# Shaping an antibody Fv against an NTF2-related export protein

Our target is an NTF2-related export protein from Mortierellaceae: MSDPLRAHIEIAATAADQFMNVYYNLHDTKREFLGRLYRDSSAILWNGNAYSGVKPFSEFIEKLPKSEHTVECYDAHPLPTADPNGAASLILNVSGTVQYKNEKSKRVFSQCFVLSMEGTSGTFYIWSDCFRFV

We begin with this antibody Fv: VH: QVQLVQSGAEVKKPGASVKVSCKASGYTSTYDAINWMRQAPGQGLEWMGWIEIYTGKTTYADKFQGRVTFTLDTSISTAYMELSRLRSDDTAVYYCARQDSRYFAPVYWGQGTLVTVSS VL: DVVMTQSPLSLPVTLGQPASISCRSSQSSEYKFVFVQQHWYLQKPGQSPQLLIYLISNRFSGVPDRFSGSGSGTDFTLKISRVEAEDVGVYYCMQLFAGIVTFGQGTKLEIK

A model of the two together, with the target as the first chain:
């Protein structure tokens, strides 16, 4: 018998896998398009610095050196919706390293996303993003 | 159990409008939507759009944008689809279907409403 | 626009034999994150469609275990391990992609 909680867990796991195939690849190879995963309402914190709106955040990340992210592990779990108009939300915790082209050694990072579905559309966006070098 | 009962068959002339009702009963989830589909005689299913029950937000398939309107009357648990400027190729069975967030899918379908457009 | 292409469109099958229906999506994400929701419906003669498989591979309540769904990306498959008389009807794949619902053309399954 189908379990509604199992469906939500399955959605969260599948969405996380699909997101991980997209996010860091965009960041590393097509960074000018990364902002399309965000909304002006997204809550963004980068090493303690808050950004409000897609445009200021996009301007910031485009100034960073070319990067190569390596994801070591991630976990995802469904949440009560963070967006009152959204059908599903999940928290996604990522750990890994990033190599910047102008640096000789890799940096360790931790990144936490909250992803939310726009209504019942199936389109997820980054509701919250917290990034930190460890 | 959720049941959807649609209004009866309609015969219309080209250029007229039709309004199909879809009355729901039973339990519902928080983030439901009412989908509208149609099926021309001998043809497949065609999605027309949906209306989100709690927000009233509508999404219309491009083909029907400008001709179709979805509304809700929550006091009687009824959704409506109105299609204007009818043409003979709008002859079809029109279905409502309620999305169930437990399955992320339209699960509960009305019985269908035949709309015939003839001169 | 996303197009869902089913194959075959007509599927005569001998009772007790397996059947397979494929569905391919023409989707393009254009640097969006779009979670793929794909379902299968059966419309028996004279009836409204009924949900058969949801989210690619999950059987809806009451669906016999001879039905299975699979797929990834843009390619999806419905299989019936042993066709029974009650399986006659039209099978539709359906996808929600980027806020748009698209149905395949339908596959008419008949007993030959």
């Amino acid at each position: 018998m189908s379990d509604p909680l199992r469906a939500h867990i399955e959605i969260a796991a599948t969405a996380a896998d699909q997101f991980m195939n997209v996010y860091y690849n965009l960041h590393d190879t097509k960074r000018e398009f990364l902002g399309r995963l965000y909304r002006d309402s997204s809550a963004i914190l980068w090493n303690g610095n808050a950004y409000s709106g897609v445009k200021p955040f996009s301007e910031f990340i485009e100034k960073l050196p070319k990067s190569e992210h390596t994801v070591e592990c991630y976990d995802a779990h469904p949440l009560p919706t963070a967006d009152p108009n959204g059908a599903a939300s999940l928290i996604l915790n990522v750990s890994g390293t990033v190599q910047y082209k102008n640096e000789k050694s890799k940096r360790v990072f931790s990144q936490c996303f909250v992803l939310s579905m726009e209504g019942t559309s199936g389109t997820f966006y980054i509701w919250s993003d917290c990034f930190r070098f460890v | 159990q959720v049941q959807l009962v649609q209004s009866g068959a309609e015969v219309k002339k080209p250029g007229a409008s039709v309004k199909v009702s879809c009355k729901a009963s039973g339990y519902t989830s928080t983030y439901d939507a009412i989908n509208w589909m149609r099926q021309a005689p001998g043809q497949g299913l065609e999605w027309m759009g949906w209306i989100e029950i709690y927000t009233g937000k509508t999404t219309y398939a491009d083909k029907f944008q400008g001709r179709v309107t979805f509304t809700l009357d929550t006091s009687i648990s009824t959704a409506y689809m109105e299609l204007s400027r009818l043409r003979s190729d709008d002859t079809a069975v029109y279905y409502c279907a309620r999305q169930d967030s437990r399955y992320f899918a339209p699960v509960y379908w009305g019985q269908g409403t035949l709309v015939t457009v003839s001169s | 626009d996303v197009v869902m292409t089913q194959s075959p469109l007509s599927l005569p099958v001998t009772l007790g034999q397996p059947a397979s229906i494929s569905c391919r999506s023409s989707q393009s994400s254009e640097y969006k994150f779009v979670f793929v929701q794909q379902h299968w419906y059966l419309q028996k003669p004279g009836q409204s469609p009924q949900l058969l498989i949801y989210l690619i591979s999950n059987r809806f309540s009451g669906v016999p275990d001879r039905f299975s769904g699979s797929g990834s990306g843009t390619d999806f498959t419905l299989k019936i391990s042993r066709v029974e008389a009650e399986d006659v009807g039209v099978y539709y794949c359906m996808q929600l992609f980027a806020g748009i619902v698209t149905f395949g053309q339908g596959t008419k399954l008949e007993i030959k």

Nothing here is measured: the structures and the effects on binding are all computed. Numbering runs sequentially along each chain. Binder residues carry the label VH or VL, and all others belong to the target.

The site combines a largely hydrophobic patch, including Ile11, Ala15, Phe19 and Phe124, with the loop from Thr120 to Thr123. In our starting reference, VL Phe33 and VL Phe35 of CDR-L1 rest on the patch, while CDR-H3 lies against Pro4 and His8.

## 1. VH p.Ser101Asp / VL p.Phe33Trp

VH Ser101 grazes His8, while VL Phe33 sits against Ala15, Gln18, Phe19 and Phe124. With these substitutions, engagement is predicted to be impaired, so the reference stays. No reliable pose emerges. Tryptophan may fit poorly, but we cannot separate it from the aspartate.

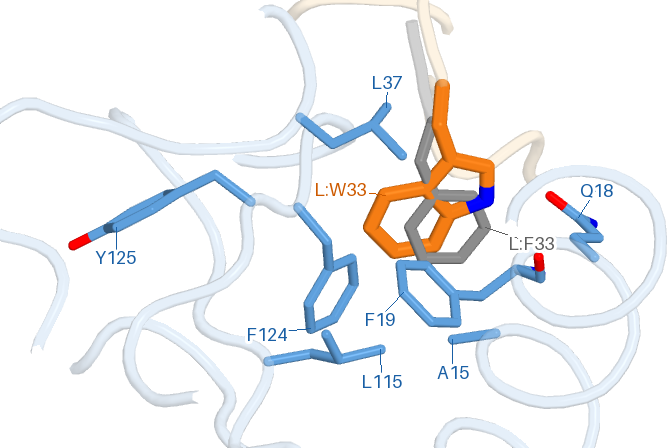
VL p.Phe33Trp, with the old side chain gray, the new one orange, and target residues including Ala15, Phe19 and Phe124 blue. Each close-up shows one of several predicted models, with close polar atoms joined by dashes; only those that persist from model to model count as bonds in the text.

## 2. VH p.Tyr31Asp/p.Arg102Leu / VL p.Tyr31Lys/p.Ala98Arg

VH Tyr31 touches Thr81, Gly86 and Ala87, and VH Arg102 touches Pro4. VL Tyr31 meets the target's Lys30 and Phe33, and VL Ala98 brushes Ser121 and Thr123. According to the prediction, this variant binds worse than the reference. Without a dependable pose, the cause stays open.

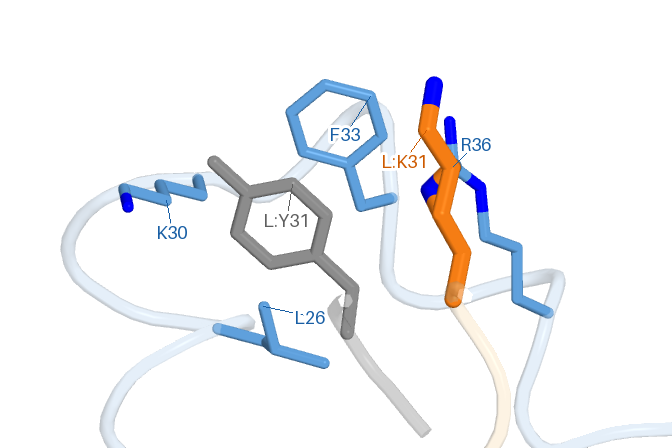
VL p.Tyr31Lys beside target Leu26, Lys30, Phe33 and Arg36.

## 3. VH p.Asp100His/p.Tyr103Arg/p.Phe104Thr / VL p.Lys32Glu

VH Phe104 covers His8, Ile11, Ala88 and Met117. VH Tyr103 grazes Ser2, VL Lys32 grazes Leu37, and VH Asp100 has no lasting partner. The computed effect on binding is favorable, and this becomes our reference.

The pose shifts. VH His100 hydrogen-bonds to the Ser2 backbone, VH Arg103 reaches Thr120, VH Thr104 keeps only Ile11, and VH Arg102 gains a hydrogen bond to His8. New polar contacts may outweigh the lost aromatic packing.

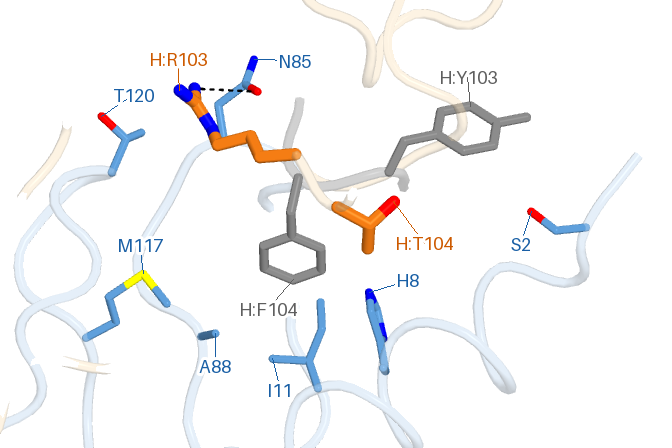
VH p.Tyr103Arg/p.Phe104Thr with target Ser2, His8, Ile11 and Thr120.

## 4. VH p.His100Asn / VL p.Tyr31Val/p.Phe33Gln/p.Val36Leu

VH His100 holds Met1 and Ser2, and VL Val36 makes a backbone hydrogen bond to Gln18. VL Tyr31 leans on target Lys30 and Phe33, and VL Phe33 on the patch. Together, these substitutions strongly disfavor predicted binding. No pose is trustworthy, plausibly because two packed rings go at once.

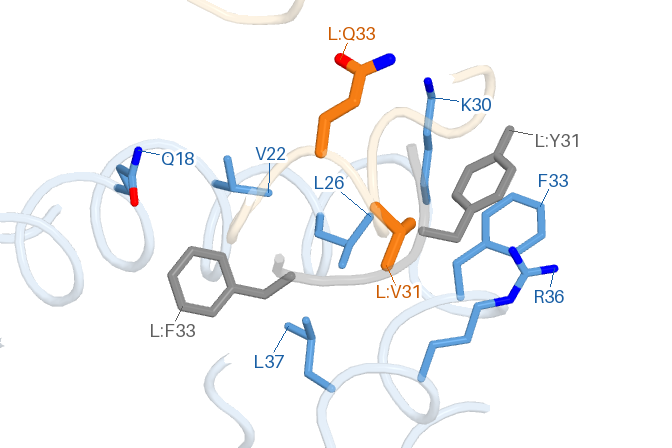
VL p.Tyr31Val/p.Phe33Gln with target Gln18, Lys30 and Phe33.

## 5. VH p.Thr55Arg / VL p.Tyr31His/p.Phe35Ser/p.Leu55Ile

VL Phe35 spans the patch from Ile11 to Phe124, VL Leu55 touches Glu10 and Ile11, and VL Tyr31 touches target Lys30 and Phe33. VH Thr55 has no regular contact. If the binder takes these on, we expect greatly impaired engagement. The pose is unresolved, though serine seems too small and polar for the patch.

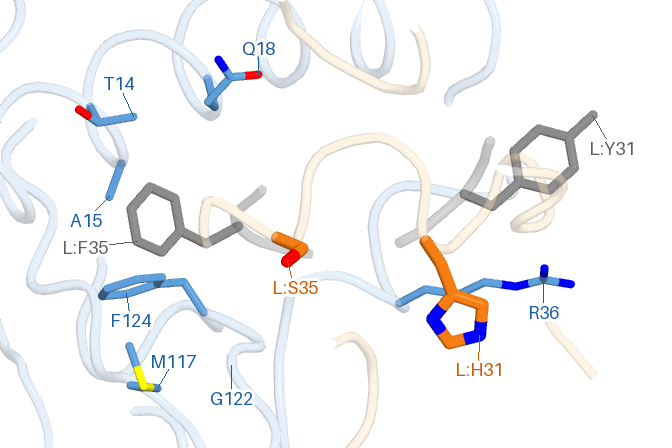
VL p.Tyr31His/p.Phe35Ser with target Ala15, Arg36 and Phe124.

## 6. VL p.Phe33Tyr/p.Val34Tyr

VL Phe33 occupies the patch, while VL Val34 skims Gln18, Gly122 and Thr123. The variant is predicted to bind worse than the reference. VL Tyr33 hydrogen-bonds to the Ala15 backbone and VL Tyr34 rests on Thr123, but VL Tyr31 leaves Lys30. Burying a hydroxyl may cost more than its hydrogen bond repays.

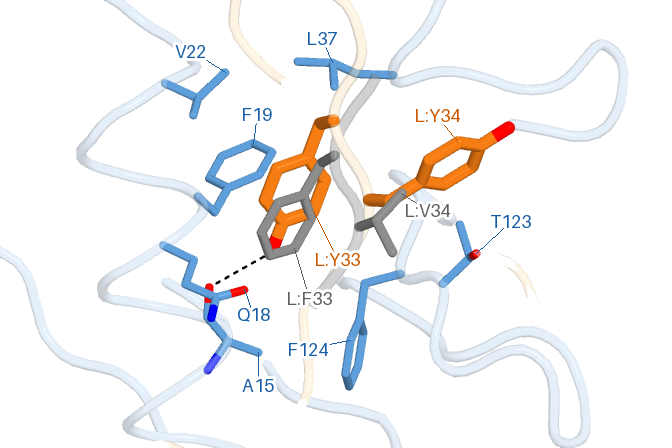
VL p.Phe33Tyr/p.Val34Tyr with target Ala15, Phe19, Thr123 and Phe124.

## 7. VH p.Arg102Asn / VL p.Glu30Trp

VH Arg102 hydrogen-bonds to His8 and the Pro84 backbone, while VL Glu30 holds nothing consistently. The computed effect is about null, so we keep the reference. VH Asn102 still bonds to His8 and adds Ile11, and VL Trp30 only brushes Leu26. Apparently the arginine's charge is dispensable.

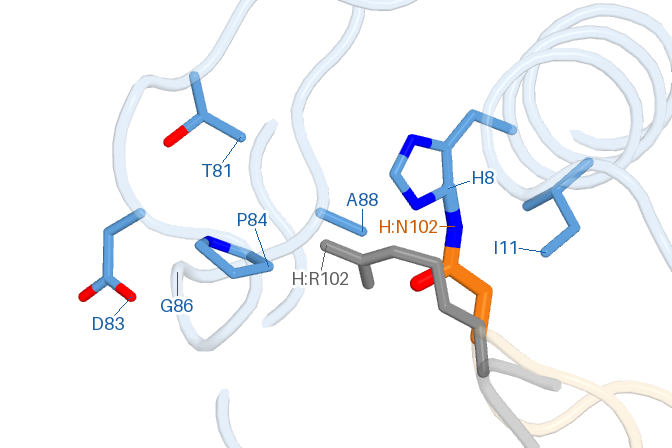
VH p.Arg102Asn with target His8, Ile11 and Pro84.

## 8. VL p.Tyr31Val/p.Phe33Leu/p.Val34Leu/p.Val36Leu

The two rings cover the patch and target Lys30 and Phe33, and both valines lie by Gln18. These CDR-L1 substitutions heavily disfavor modelled binding, leaving no convincing pose. Every new side chain is hydrophobic, which suggests that shape or aromatic character matters too.

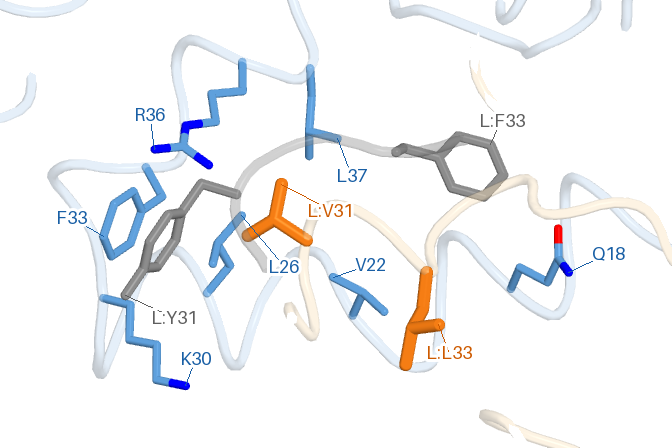
VL p.Tyr31Val/p.Phe33Leu with target Gln18, Val22, Lys30 and Phe33.

## 9. VH p.Arg102Leu/p.Arg103Gln / VL p.Tyr31Asn/p.Phe33Gln

The same two rings change, along with VH Arg102, on His8 and Pro84, and VH Arg103, on Thr120. With this set, engagement is expected to be severely impaired. We have no firm pose, but polar amides are probably poor replacements for the rings.

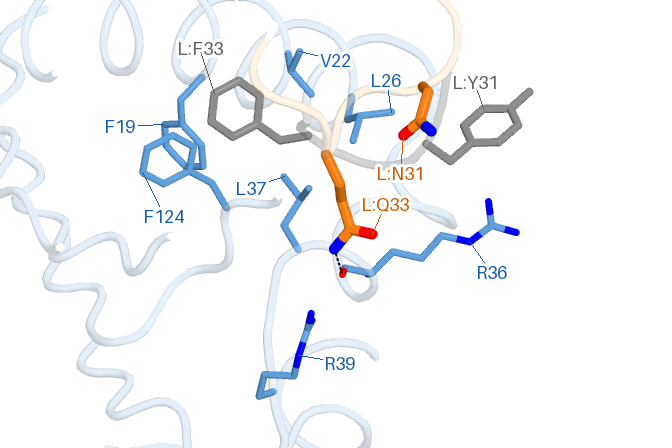
VL p.Tyr31Asn/p.Phe33Gln with target Phe19, Leu26, Arg36 and Phe124.

## 10. VH p.Tyr31Asp / VL p.Ala98Arg

VH Tyr31 rests on Pro84, and VL Ala98 shares a backbone hydrogen bond with Ser121. The prediction has this variant binding better than the reference, which it replaces.

VH Asp31 hydrogen-bonds to His8, a natural partner for a carboxylate, and VL Arg98 keeps the Ser121 bond. VH Thr55 meets Asn85, and VL Phe33 gains a backbone bond with Phe124. Any of these gains may help. Notice that both substitutions appear in variant 2: a losing combination need not condemn its members.

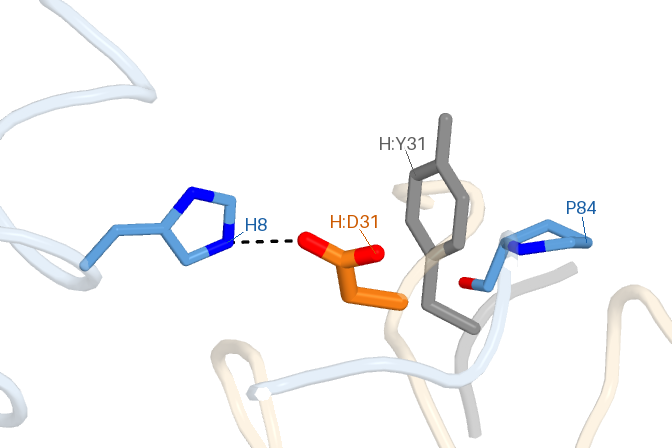
VH p.Tyr31Asp with target His8 and Pro84.

## 11. VH p.Thr55Gln/p.Arg102Lys / VL p.Phe33Met/p.Arg98Ser

VH Thr55 touches Asn85, VH Arg102 holds His8 and Gly86, VL Phe33 covers the patch, and VL Arg98 pairs with Ser121. The predicted effect is unfavorable. Both new VH residues make only glancing contact, and VL Met33 misses Ala15, so a looser fit is a plausible cause.

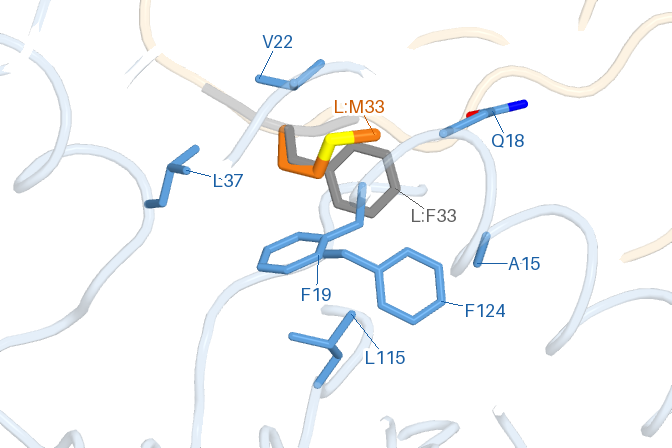
VL p.Phe33Met with target Ala15, Gln18, Phe19 and Phe124.

## 12. VH p.Arg102Leu/p.Thr104Lys / VL p.Phe35Ile/p.Gln37Arg

VH Arg102 contacts His8 and Gly86, and VH Thr104 contacts Ile11. VL Phe35 covers Ile11, Thr14, Ala15, Gln18 and Phe124, while VL Gln37 lacks a stable partner. This combination favors predicted binding and becomes the reference.

The pose moves again. VH Leu102 lies on Pro4, Ala7 and His8, while VL Ile35 covers less of the patch. VH Arg103 now forms salt bridges with Asp3 and Glu10, and VH His100 hydrogen-bonds to Asp3. The benefit may come through these unchanged residues, since the new lysine and arginine hardly reach the target.

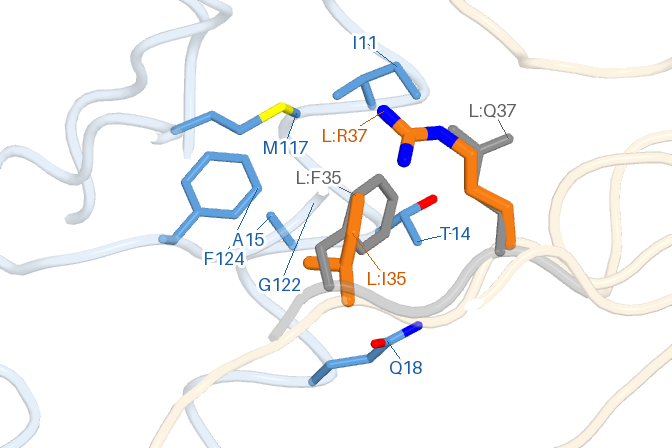
VL p.Phe35Ile/p.Gln37Arg with target Ile11, Ala15, Gly122 and Phe124.

## 13. VH p.Leu102Phe / VL p.Ile35Val

VH Leu102 touches Pro4, Ala7 and His8, and VL Ile35 touches Ala15, Gly122 and Phe124. If the binder takes this pair, predicted engagement drops sharply. VH Phe102 loses Pro4, VL Val35 loses its packing against Gly122, and VL Val34 leaves Thr123. Valine may be too short, but with gains elsewhere, the contacts do not explain so large a drop.

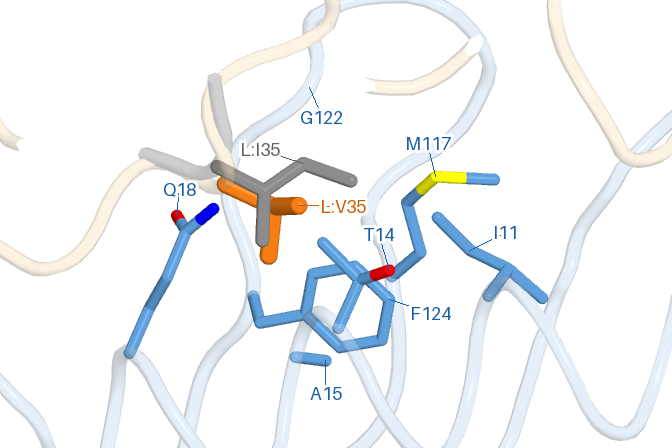
VL p.Ile35Val with target Ala15, Gly122 and Phe124.

## 14. VH p.Leu102Val / VL p.Ile35Met

We start again from VH Leu102 by His8 and VL Ile35 on the patch. This variant is predicted to bind better than the reference, and we carry it forward. VH Val102 keeps Ala7 and His8, and VL Met35 adds Ile11 and Thr14, although VL Tyr31 loses a hydrogen bond to Lys30. Long, flexible methionine probably follows the helix surface better than isoleucine.

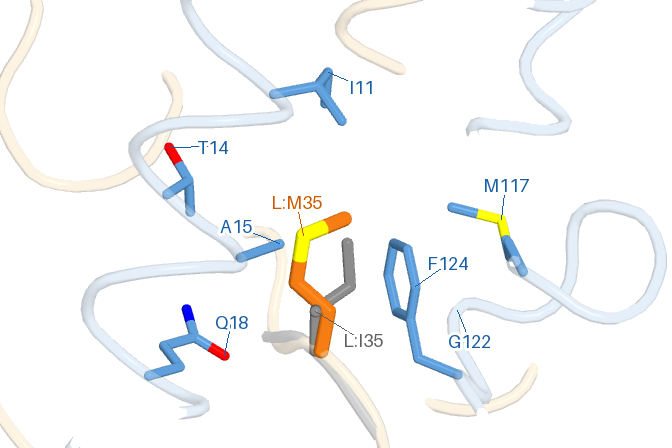
VL p.Ile35Met with target Ile11, Thr14, Ala15 and Phe124.

## 15. VH p.Ser101Asp / VL p.Tyr31Trp/p.Tyr54His/p.Arg98Phe

VL Tyr31 now lies against target Leu26, Phe33 and Arg36, and framework VL Tyr54 against Glu10. VH Ser101 skims the loop around Asn85, and VL Arg98 skims Ser121 and Thr123. These substitutions strongly disfavor computed binding. VL Phe98 settles on Ser121, but VL Trp31 keeps only Arg36, and VL His54 only the hydrogen bond to Glu10. Lost packing is a likely reason.

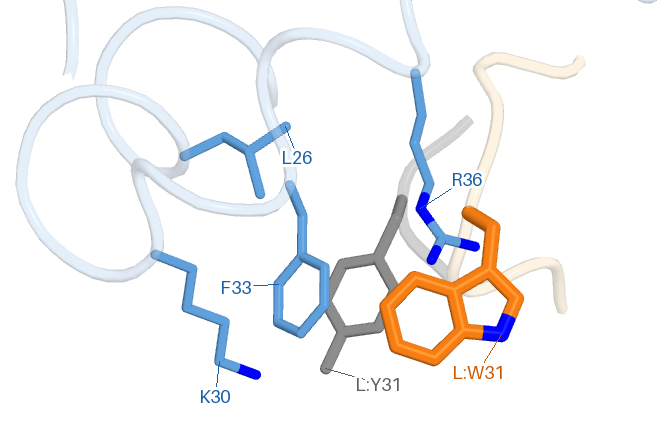
VL p.Tyr31Trp with target Leu26, Lys30, Phe33 and Arg36.

## What this target wants

Our best design is variant 14, which inherits from variants 3, 10 and 12. It has a confidently modelled interface and is predicted to bind far better than the start.

Here is its sequence: VH: QVQLVQSGAEVKKPGASVKVSCKASGYTSTDDAINWMRQAPGQGLEWMGWIEIYTGKTTYADKFQGRVTFTLDTSISTAYMELSRLRSDDTAVYYCARQHSVRKAPVYWGQGTLVTVSS VL: DVVMTQSPLSLPVTLGQPASISCRSSQSSEYEFVMVRQHWYLQKPGQSPQLLIYLISNRFSGVPDRFSGSGSGTDFTLKISRVEAEDVGVYYCMQLFRGIVTFGQGTKLEIK

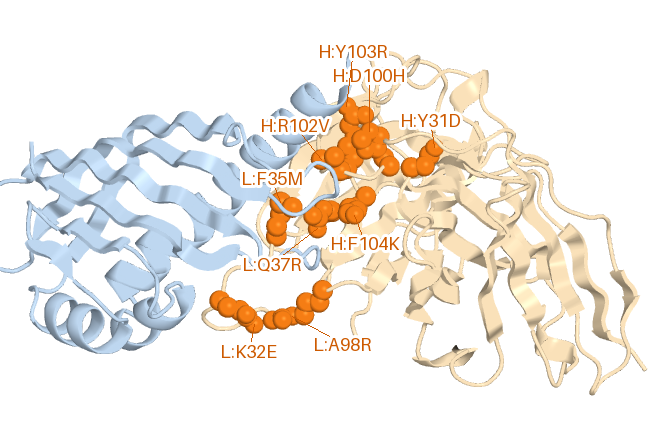
The final complex, with the target pale blue, the binder pale orange, and side chains that differ from the start as orange spheres.

Since substitutions always come in groups, our lessons are inferences. The predictions favor a CDR-L1 with VL Phe33 against Phe19 and Phe124, VL Tyr31 against target Leu26, Phe33 and Arg36, and a long hydrophobic side chain such as VL Met35 reaching Ile11. Backbone hydrogen bonds to Gly122 and Phe124 secure this loop.

Along the target's first helix, they favor a modest aliphatic residue such as VH Val102 on Ala7 and His8, and the positive charge of VH Arg103 between Asp3 and Glu10. VL Tyr54, VL Leu55 and VL Asn58 gather around Glu10.

They argue against very short side chains at VL 35 and, most consistently, against disturbing VL Tyr31 or VL Phe33. Every variant that replaces either, even with another aromatic residue, is predicted to bind worse.